# Designing a minibinder against a TetR family regulator

The starting design is a 69-residue minibinder that lays its second and third helices against a TetR family transcriptional regulator from Actinomycetes.

Target sequence: MESGVDAPVREIAARAGVGMGTVYRHFPTRADLVVAVFRHQVEECAEAGPRLLADTDSPLSALRRWIDLFVDFLVTKHGLAHSVQPESSGFSALHTFFLDRLLPVAGELLDAAVEAGEVRTGIQPYELMRGIGNLCIASDEDPRYDPRRLIGLLLEGIRQPQAS

Starting design: SVEEEVAALEASMIGASSSEIKRIYFKIAMVLAKEVLRRMDEGEDEDEEEIAKLVSMAQQYLSLGFNLP

Predicted starting complex, target first:
């Protein structure tokens, strides 16, 4: 049995030859590297939005599932940022990249939920994403704090009250 | 070492729930990303092929975790 990271990681790398199009070509800055590490996850999150919306009877349900994926990304990103010295704008560049890529997707899901009568009007996609991001801050440092539970309450709060 | 850290995390997946495996994949990705950043900061990034391997592995572990329920 091979030891160390080469054995299990080599197996992962070989398997991913299909899904992994990212190649280390040139990382002149920490920002370029940080963006490169997360690029594929951000793209997968973005692509999941339309698929979730197409596969459901409820756009709000698609939005909720999509937000779980967005939170996965945020928690991972914050974990890396917390573990390294904050000496560069690498995470600022990532912030810009993921907003540019994800904000239209959040808007599409939110608009669909409003059109279906599930979500109240007046909720801006950026405000929602920023609020969720704020709830995720330092979530990996306190085992008594579960941001996903509060995010769930937030999403109940934006629902359009149902006429009975 | 990075190799030892990843191996320990891989071993901890034995018998773990799907949500635990998801978190472990994310942790492995972060261990790999931190190592690349450390090498860049300390000027130990001259082996571009090794750096590319570490980045690719980090991306793959992120994708594995992302695709678990």

On binder helix 2, M30, A33, V36, L37 and M40 cover a hydrophobic surface that includes target L33, V37 and L80. Salt bridges flank them, from binder K22 to target D72 and from binder D41 to target R30. On helix 3, Q59 and S63 supply hydrogen bonds, while L62 and F66 add nonpolar contacts.

All structures and outcomes here are computed predictions, and none comes from an experiment. Each candidate makes substitutions in the best binder so far, the incumbent, and is compared with it.

## 1. L37→K and V55→K

With L37→K and V55→K, predicted affinity falls sharply, and the starting design stays. On helix 2, L37 rests against target R30, L33, L80 and V84, while V55 on helix 3 grazes target F27, L33 and V37. The candidate cannot be placed reliably, plausibly because burying charge on this largely hydrophobic surface is costly.

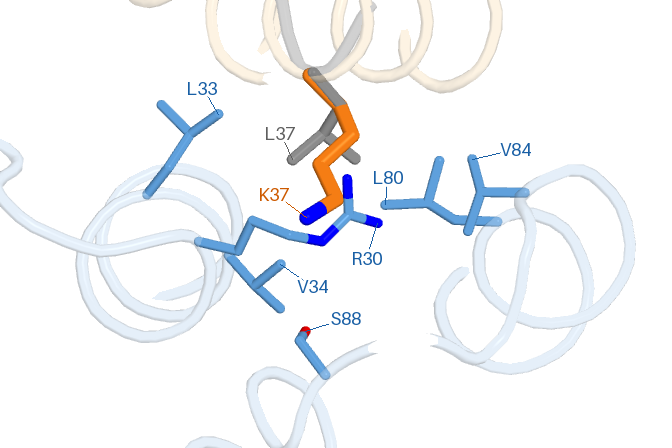
Binder L37→K overlaid on the earlier pose, with the old side chain gray, the new one orange, and target residues including R30, L33, L80 and V84 blue. Dashes in these pictures mark polar contacts in a single prediction; only those that persist from model to model count as bonds in the text.

## 2. Q60→I

Q60→I leaves predicted affinity about level and is not kept. The helix 3 glutamine touches target I12, and isoleucine extends to A13 and V18 as well. As the pose shifts, binder E48 gains a hydrogen bond to target H26, while binder Y61 leaves target V9. The gains and losses may cancel.

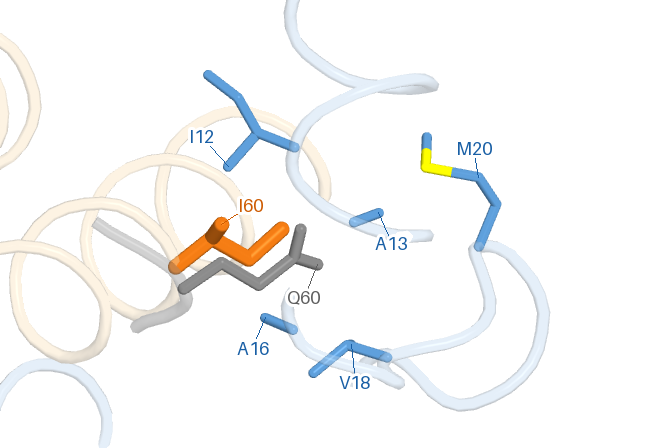
Binder Q60→I beside target I12, A13 and V18.

## 3. M30→I and F66→M

The candidate with M30→I and F66→M is predicted to bind far better and becomes the incumbent. On helix 2, position 30 trades target F38 for G79, keeping T76 and L80. On helix 3, position 66 trades target E44 for Q41, keeping C45 and L69. The binder shifts, and its Q60 and Y61 release target I12 and V9, respectively. Differently shaped nonpolar side chains may seat the helices better, though neither substitution can be credited alone.

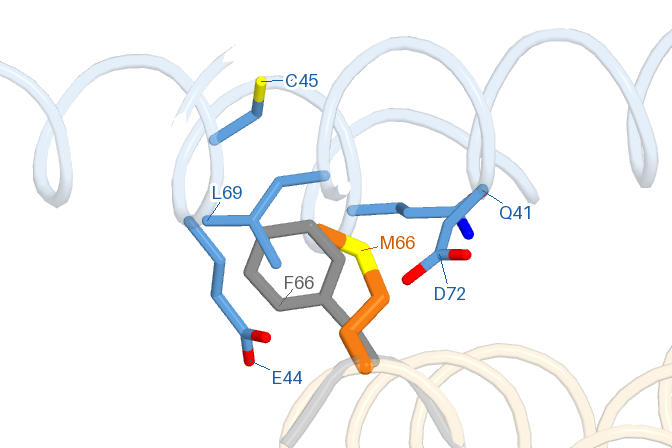
Binder F66→M near target Q41, E44, C45 and L69, with the old binder overlaid on the new pose.

## 4. D41→E and E46→A

Together, D41→E and E46→A are computed to be strongly unfavorable and are dropped. In the incumbent, D41 forms the salt bridge to target R30, while E46 on helix 3 has no lasting target contact. No dependable binding mode emerges. Glutamate keeps the charge, so its extra length may be the trouble, but an indirect effect of losing E46 is also possible.

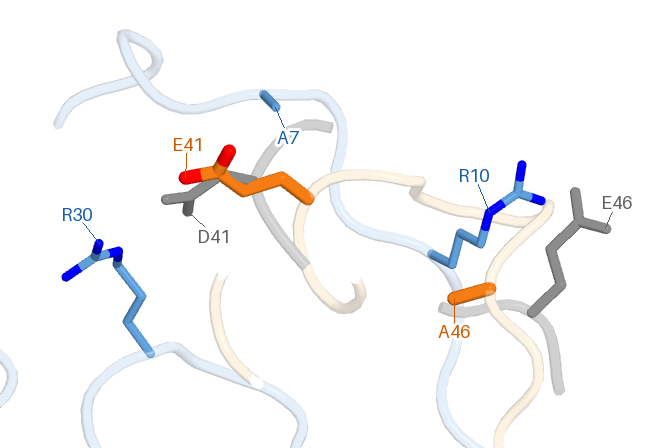
Binder D41→E and E46→A overlaid on the earlier pose, with target A7, R10 and R30.

## 5. G43→Q and Q59→T

G43→Q with Q59→T is far inferior by the score, so the incumbent stands. Binder Q59 lies against target V37 and hydrogen-bonds to target H40 and the backbone of target A36. Binder G43 sits in a loop, without a steady target partner. The candidate's placement is uncertain. Threonine may be too short for those bonds, or the loop may need glycine's flexibility.

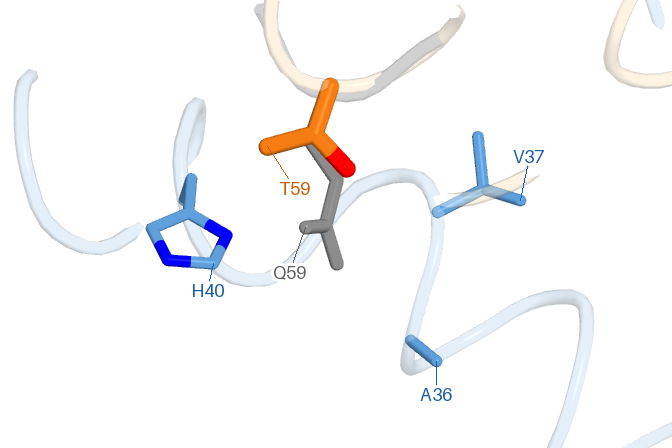
Binder Q59→T overlaid on the earlier pose, with target A36, V37 and H40.

## 6. L37→A and D41→N

Predicted affinity drops steeply with L37→A and D41→N, and neither is retained. Binder L37 spans target R30, L33, V34, L80 and V84, one helical turn from the D41 salt bridge. Alanine removes most of that bulk and asparagine removes the charge. Either loss could explain why no convincing complex is found.

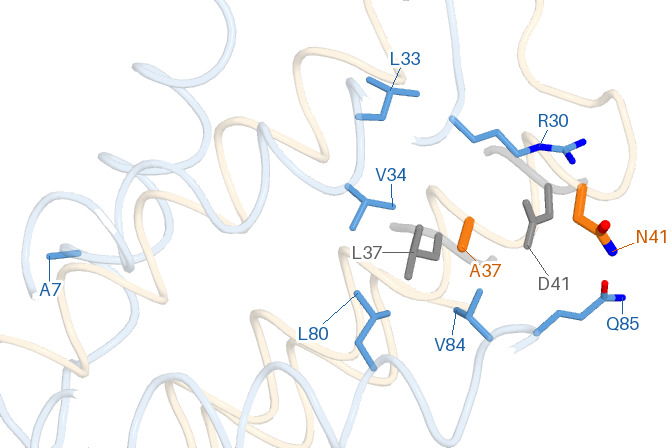
Binder L37→A and D41→N with target R30, L33, V34, L80 and V84.

## 7. Q59→L

Carrying only Q59→L, this candidate is predicted to bind far worse and is discarded. Leucine is close to glutamine in size, but its side chain cannot hydrogen-bond to target H40 or the target A36 backbone. The binder finds no reliable position, which suggests that nonpolar contact with target V37 cannot replace the amide's bonds.

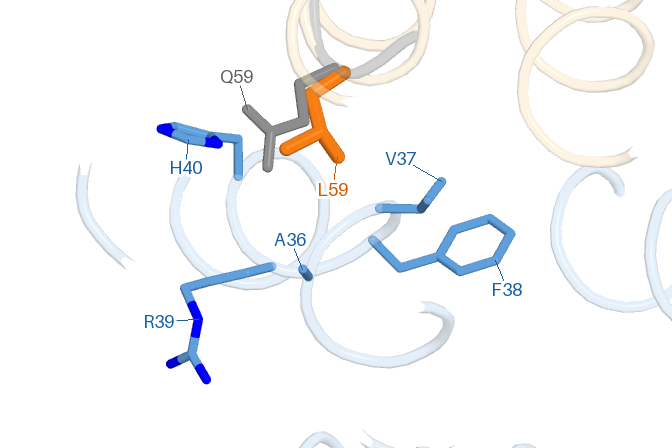
Binder Q59→L overlaid on the earlier pose, with target A36, V37 and H40.

## 8. V36→L and V55→G

V36→L plus V55→G is computed to be highly unfavorable and is set aside. Binder V36 on helix 2 touches target L33, and binder V55 sits against target F27, A36 and V37. The new arrangement is unresolved. Leucine may crowd target L33, while glycine both removes a nonpolar side chain and tends to destabilize helices.

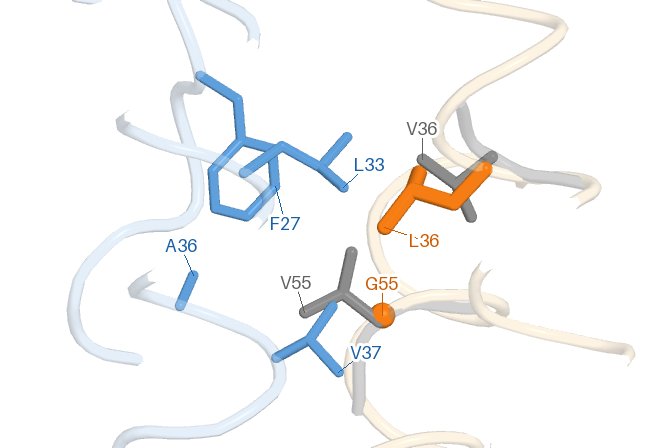
Binder V55→G and V36→L overlaid on the earlier pose, with target F27, L33, A36 and V37.

## 9. I30→L and E46→R

The pairing of I30→L and E46→R is much inferior by the score and goes no further. Binder I30 meets target T76, G79 and L80, whereas binder E46 has no consistent partner. With no trustworthy pose for the candidate, contacts cannot tell whether altered branching or charge reversal is responsible.

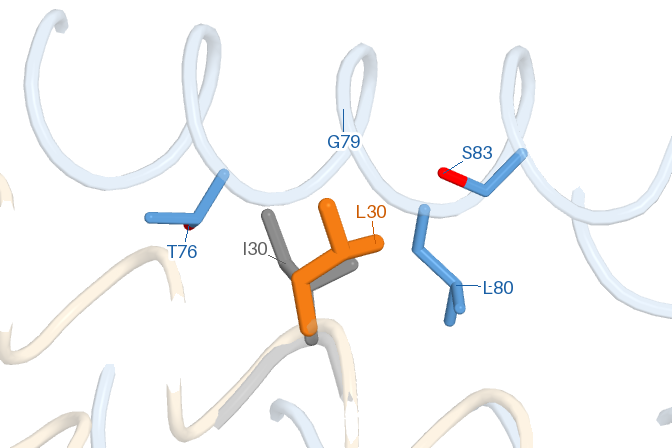
Binder I30→L overlaid on the earlier pose, with target T76, G79 and L80.

## 10. V36→A

With V36→A, predicted affinity rises, giving a new incumbent. Valine and alanine both contact target L33, so the contacts do not explain the gain. Alanine may let helix 2 sit more comfortably, or help through its greater preference for helices.

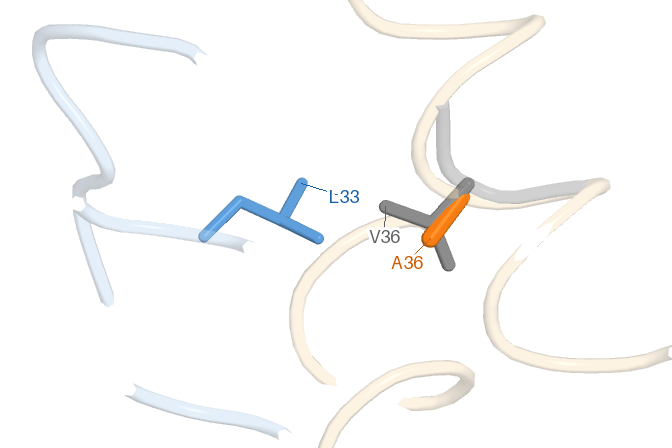
Binder V36→A beside target L33, with the old binder overlaid on the new pose.

## 11. K34→A and M40→F

K34→A with M40→F is superior by the score, and both helix 2 substitutions carry forward. K34 leans on target S83, while A34 only brushes target L80, S83 and V84. F40 keeps methionine's contacts with target F27, T29, R30 and L33 and adds R25. Its broad ring may cover this patch better, although its effect is not isolated.

In the shifted pose, binder L37, D41 and E48 gain packing against target V84, R30 and R25, respectively. Binder I30 loses target T76, and binder A36 loses target L33.

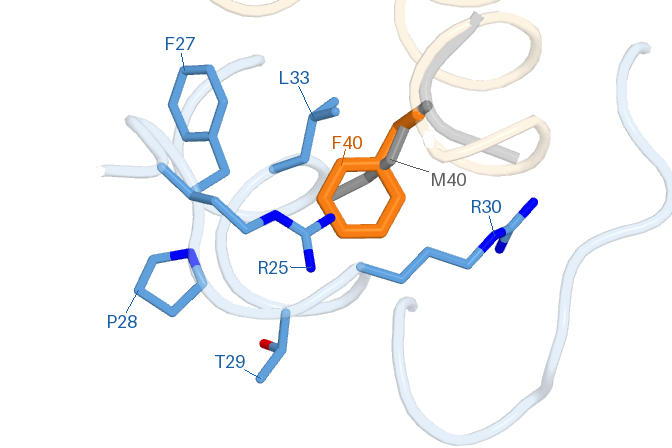
Binder M40→F among target R25, F27, T29, R30 and L33.

## 12. L37→Y and L62→I

After L37→Y and L62→I, the design is predicted to bind much worse, and the incumbent holds. Binder L37 nestles among target R30, L33, V34, L80 and V84, and binder L62 meets target V37, F38, Q41 and T76. The candidate has no well-defined placement. Tyrosine may be too large, or isoleucine's branching may fit poorly on helix 3.

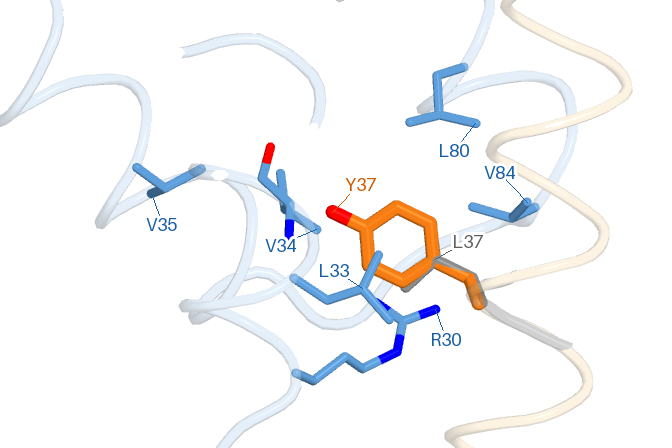
Binder L37→Y overlaid on the earlier pose, with target R30, L33, V34, L80 and V84.

## 13. E48→H and M66→S

E48→H and M66→S, at opposite ends of helix 3, are computed to be roughly neutral and are not adopted. E48 touches target R25 and hydrogen-bonds to the target H26 backbone. H48 instead lies against target H26 and F27, bonding to the former and to the latter's backbone. S66 exchanges packing against target Q41, E44, C45 and L69 for a hydrogen bond to Q41. The pose moves, and new polar contacts may offset the lost packing.

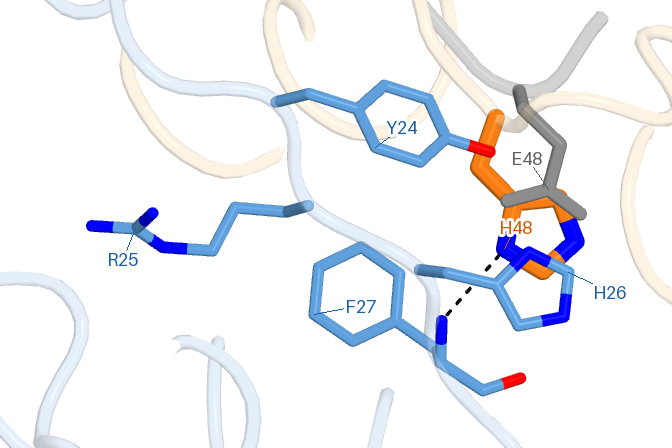
Binder E48→H near target R25, H26 and F27, with the old binder overlaid on the new pose.

## 14. I30→S and A52→M

Predicted affinity falls with I30→S and A52→M, so both are left behind. Position 30 gives up packing against target G79 and L80 for a hydrogen bond to the target T76 backbone. On helix 3, position 52 keeps target H26 and adds V23 and F27. The binder shifts, and its E48 loses target R25 and the H26 backbone bond. Lost hydrophobic cover or displacement by methionine could be the cause.

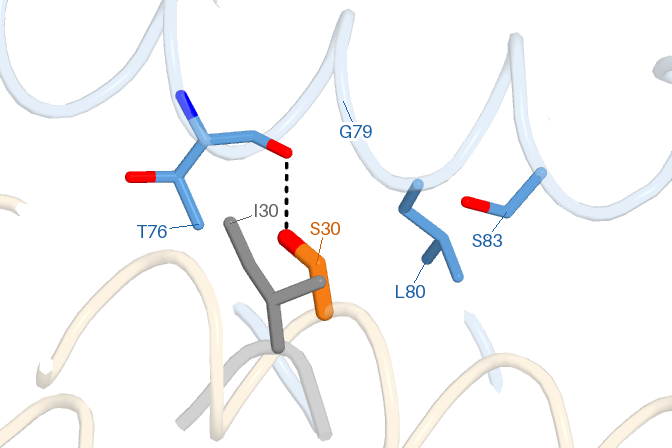
Binder I30→S beside target T76, G79 and L80.

## 15. I30→Q and F40→L

The candidate bearing I30→Q and F40→L is inferior by the score and is not kept. Q30 retains target G79 and L80 and adds T76, but brings a polar amide to a mostly nonpolar spot. L40 holds target R30 and L33 while losing R25, F27 and T29, and helix 3 picks up target Y24 in the altered pose. Either the added polarity or the missing ring may be at fault.

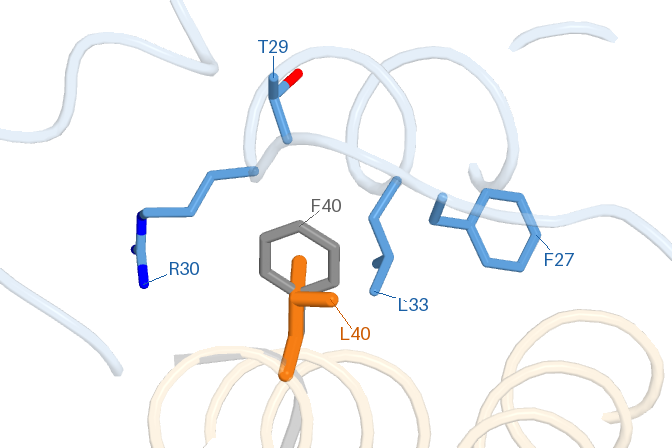
Binder F40→L near target F27, T29, R30 and L33, with the old binder overlaid on the new pose.

## 16. A34→V

A34→V makes little difference to predicted affinity, and alanine stays. Both side chains merely skim target L80, S83 and V84, suggesting a peripheral position. Elsewhere, binder M66 gains target D72, and binder L37 loses target V84.

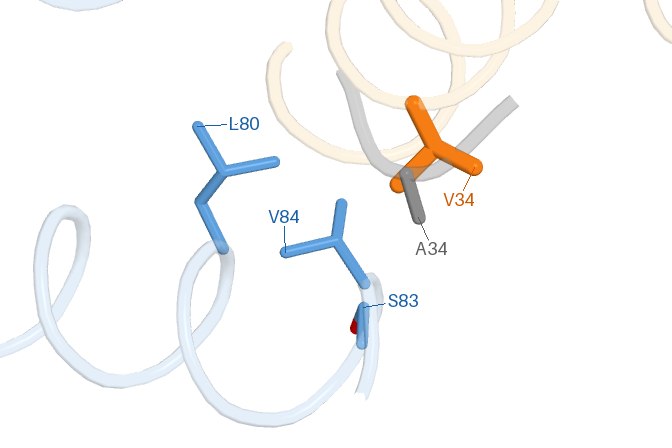
Binder A34→V beside target L80, S83 and V84.

## The final design and what the target favors

The best design is candidate 11, which carries M30→I, K34→A, V36→A, M40→F and F66→M. It is predicted to bind far better than the start, with a confidently modelled interface.

Final design: SVEEEVAALEASMIGASSSEIKRIYFKIAIVLAAEALRRFDEGEDEDEEEIAKLVSMAQQYLSLGMNLP

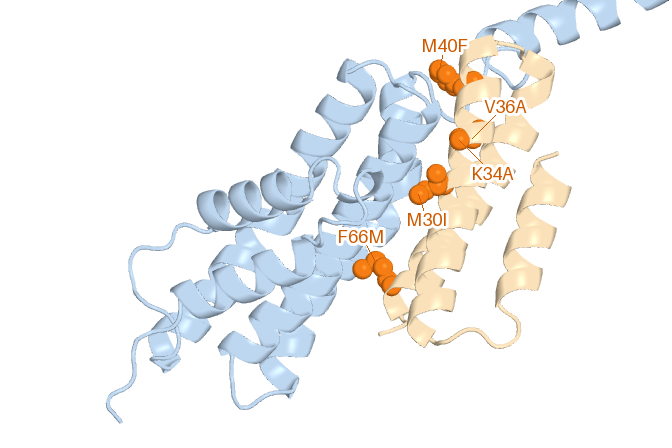
The whole final complex, with the target pale blue, the binder pale orange, and side chains that differ from the start as orange spheres.

The predictions favor closely fitted nonpolar side chains over target F27, L33, V37 and L80: binder I30, A33, L37 and aromatic F40 on helix 2, and V55 and L62 on helix 3. Alanine is preferred to valine at binder position 36, while either serves at 34. Methionine suits position 66, though serine is tolerated there alongside E48→H.

Around this core, the favored design keeps polar anchors. Binder K22 and D41 pair with target D72 and R30, binder S63 bonds to target E44, and the amide of binder Q59 reaches the target A36 backbone.

The clearest substitution to avoid is Q59→L, which is computed to be very costly alone. The predictions also disfavor polar residues or leucine at binder position 30, lysine or glycine at 55, and replacing L37 or D41, although that evidence comes only from paired substitutions.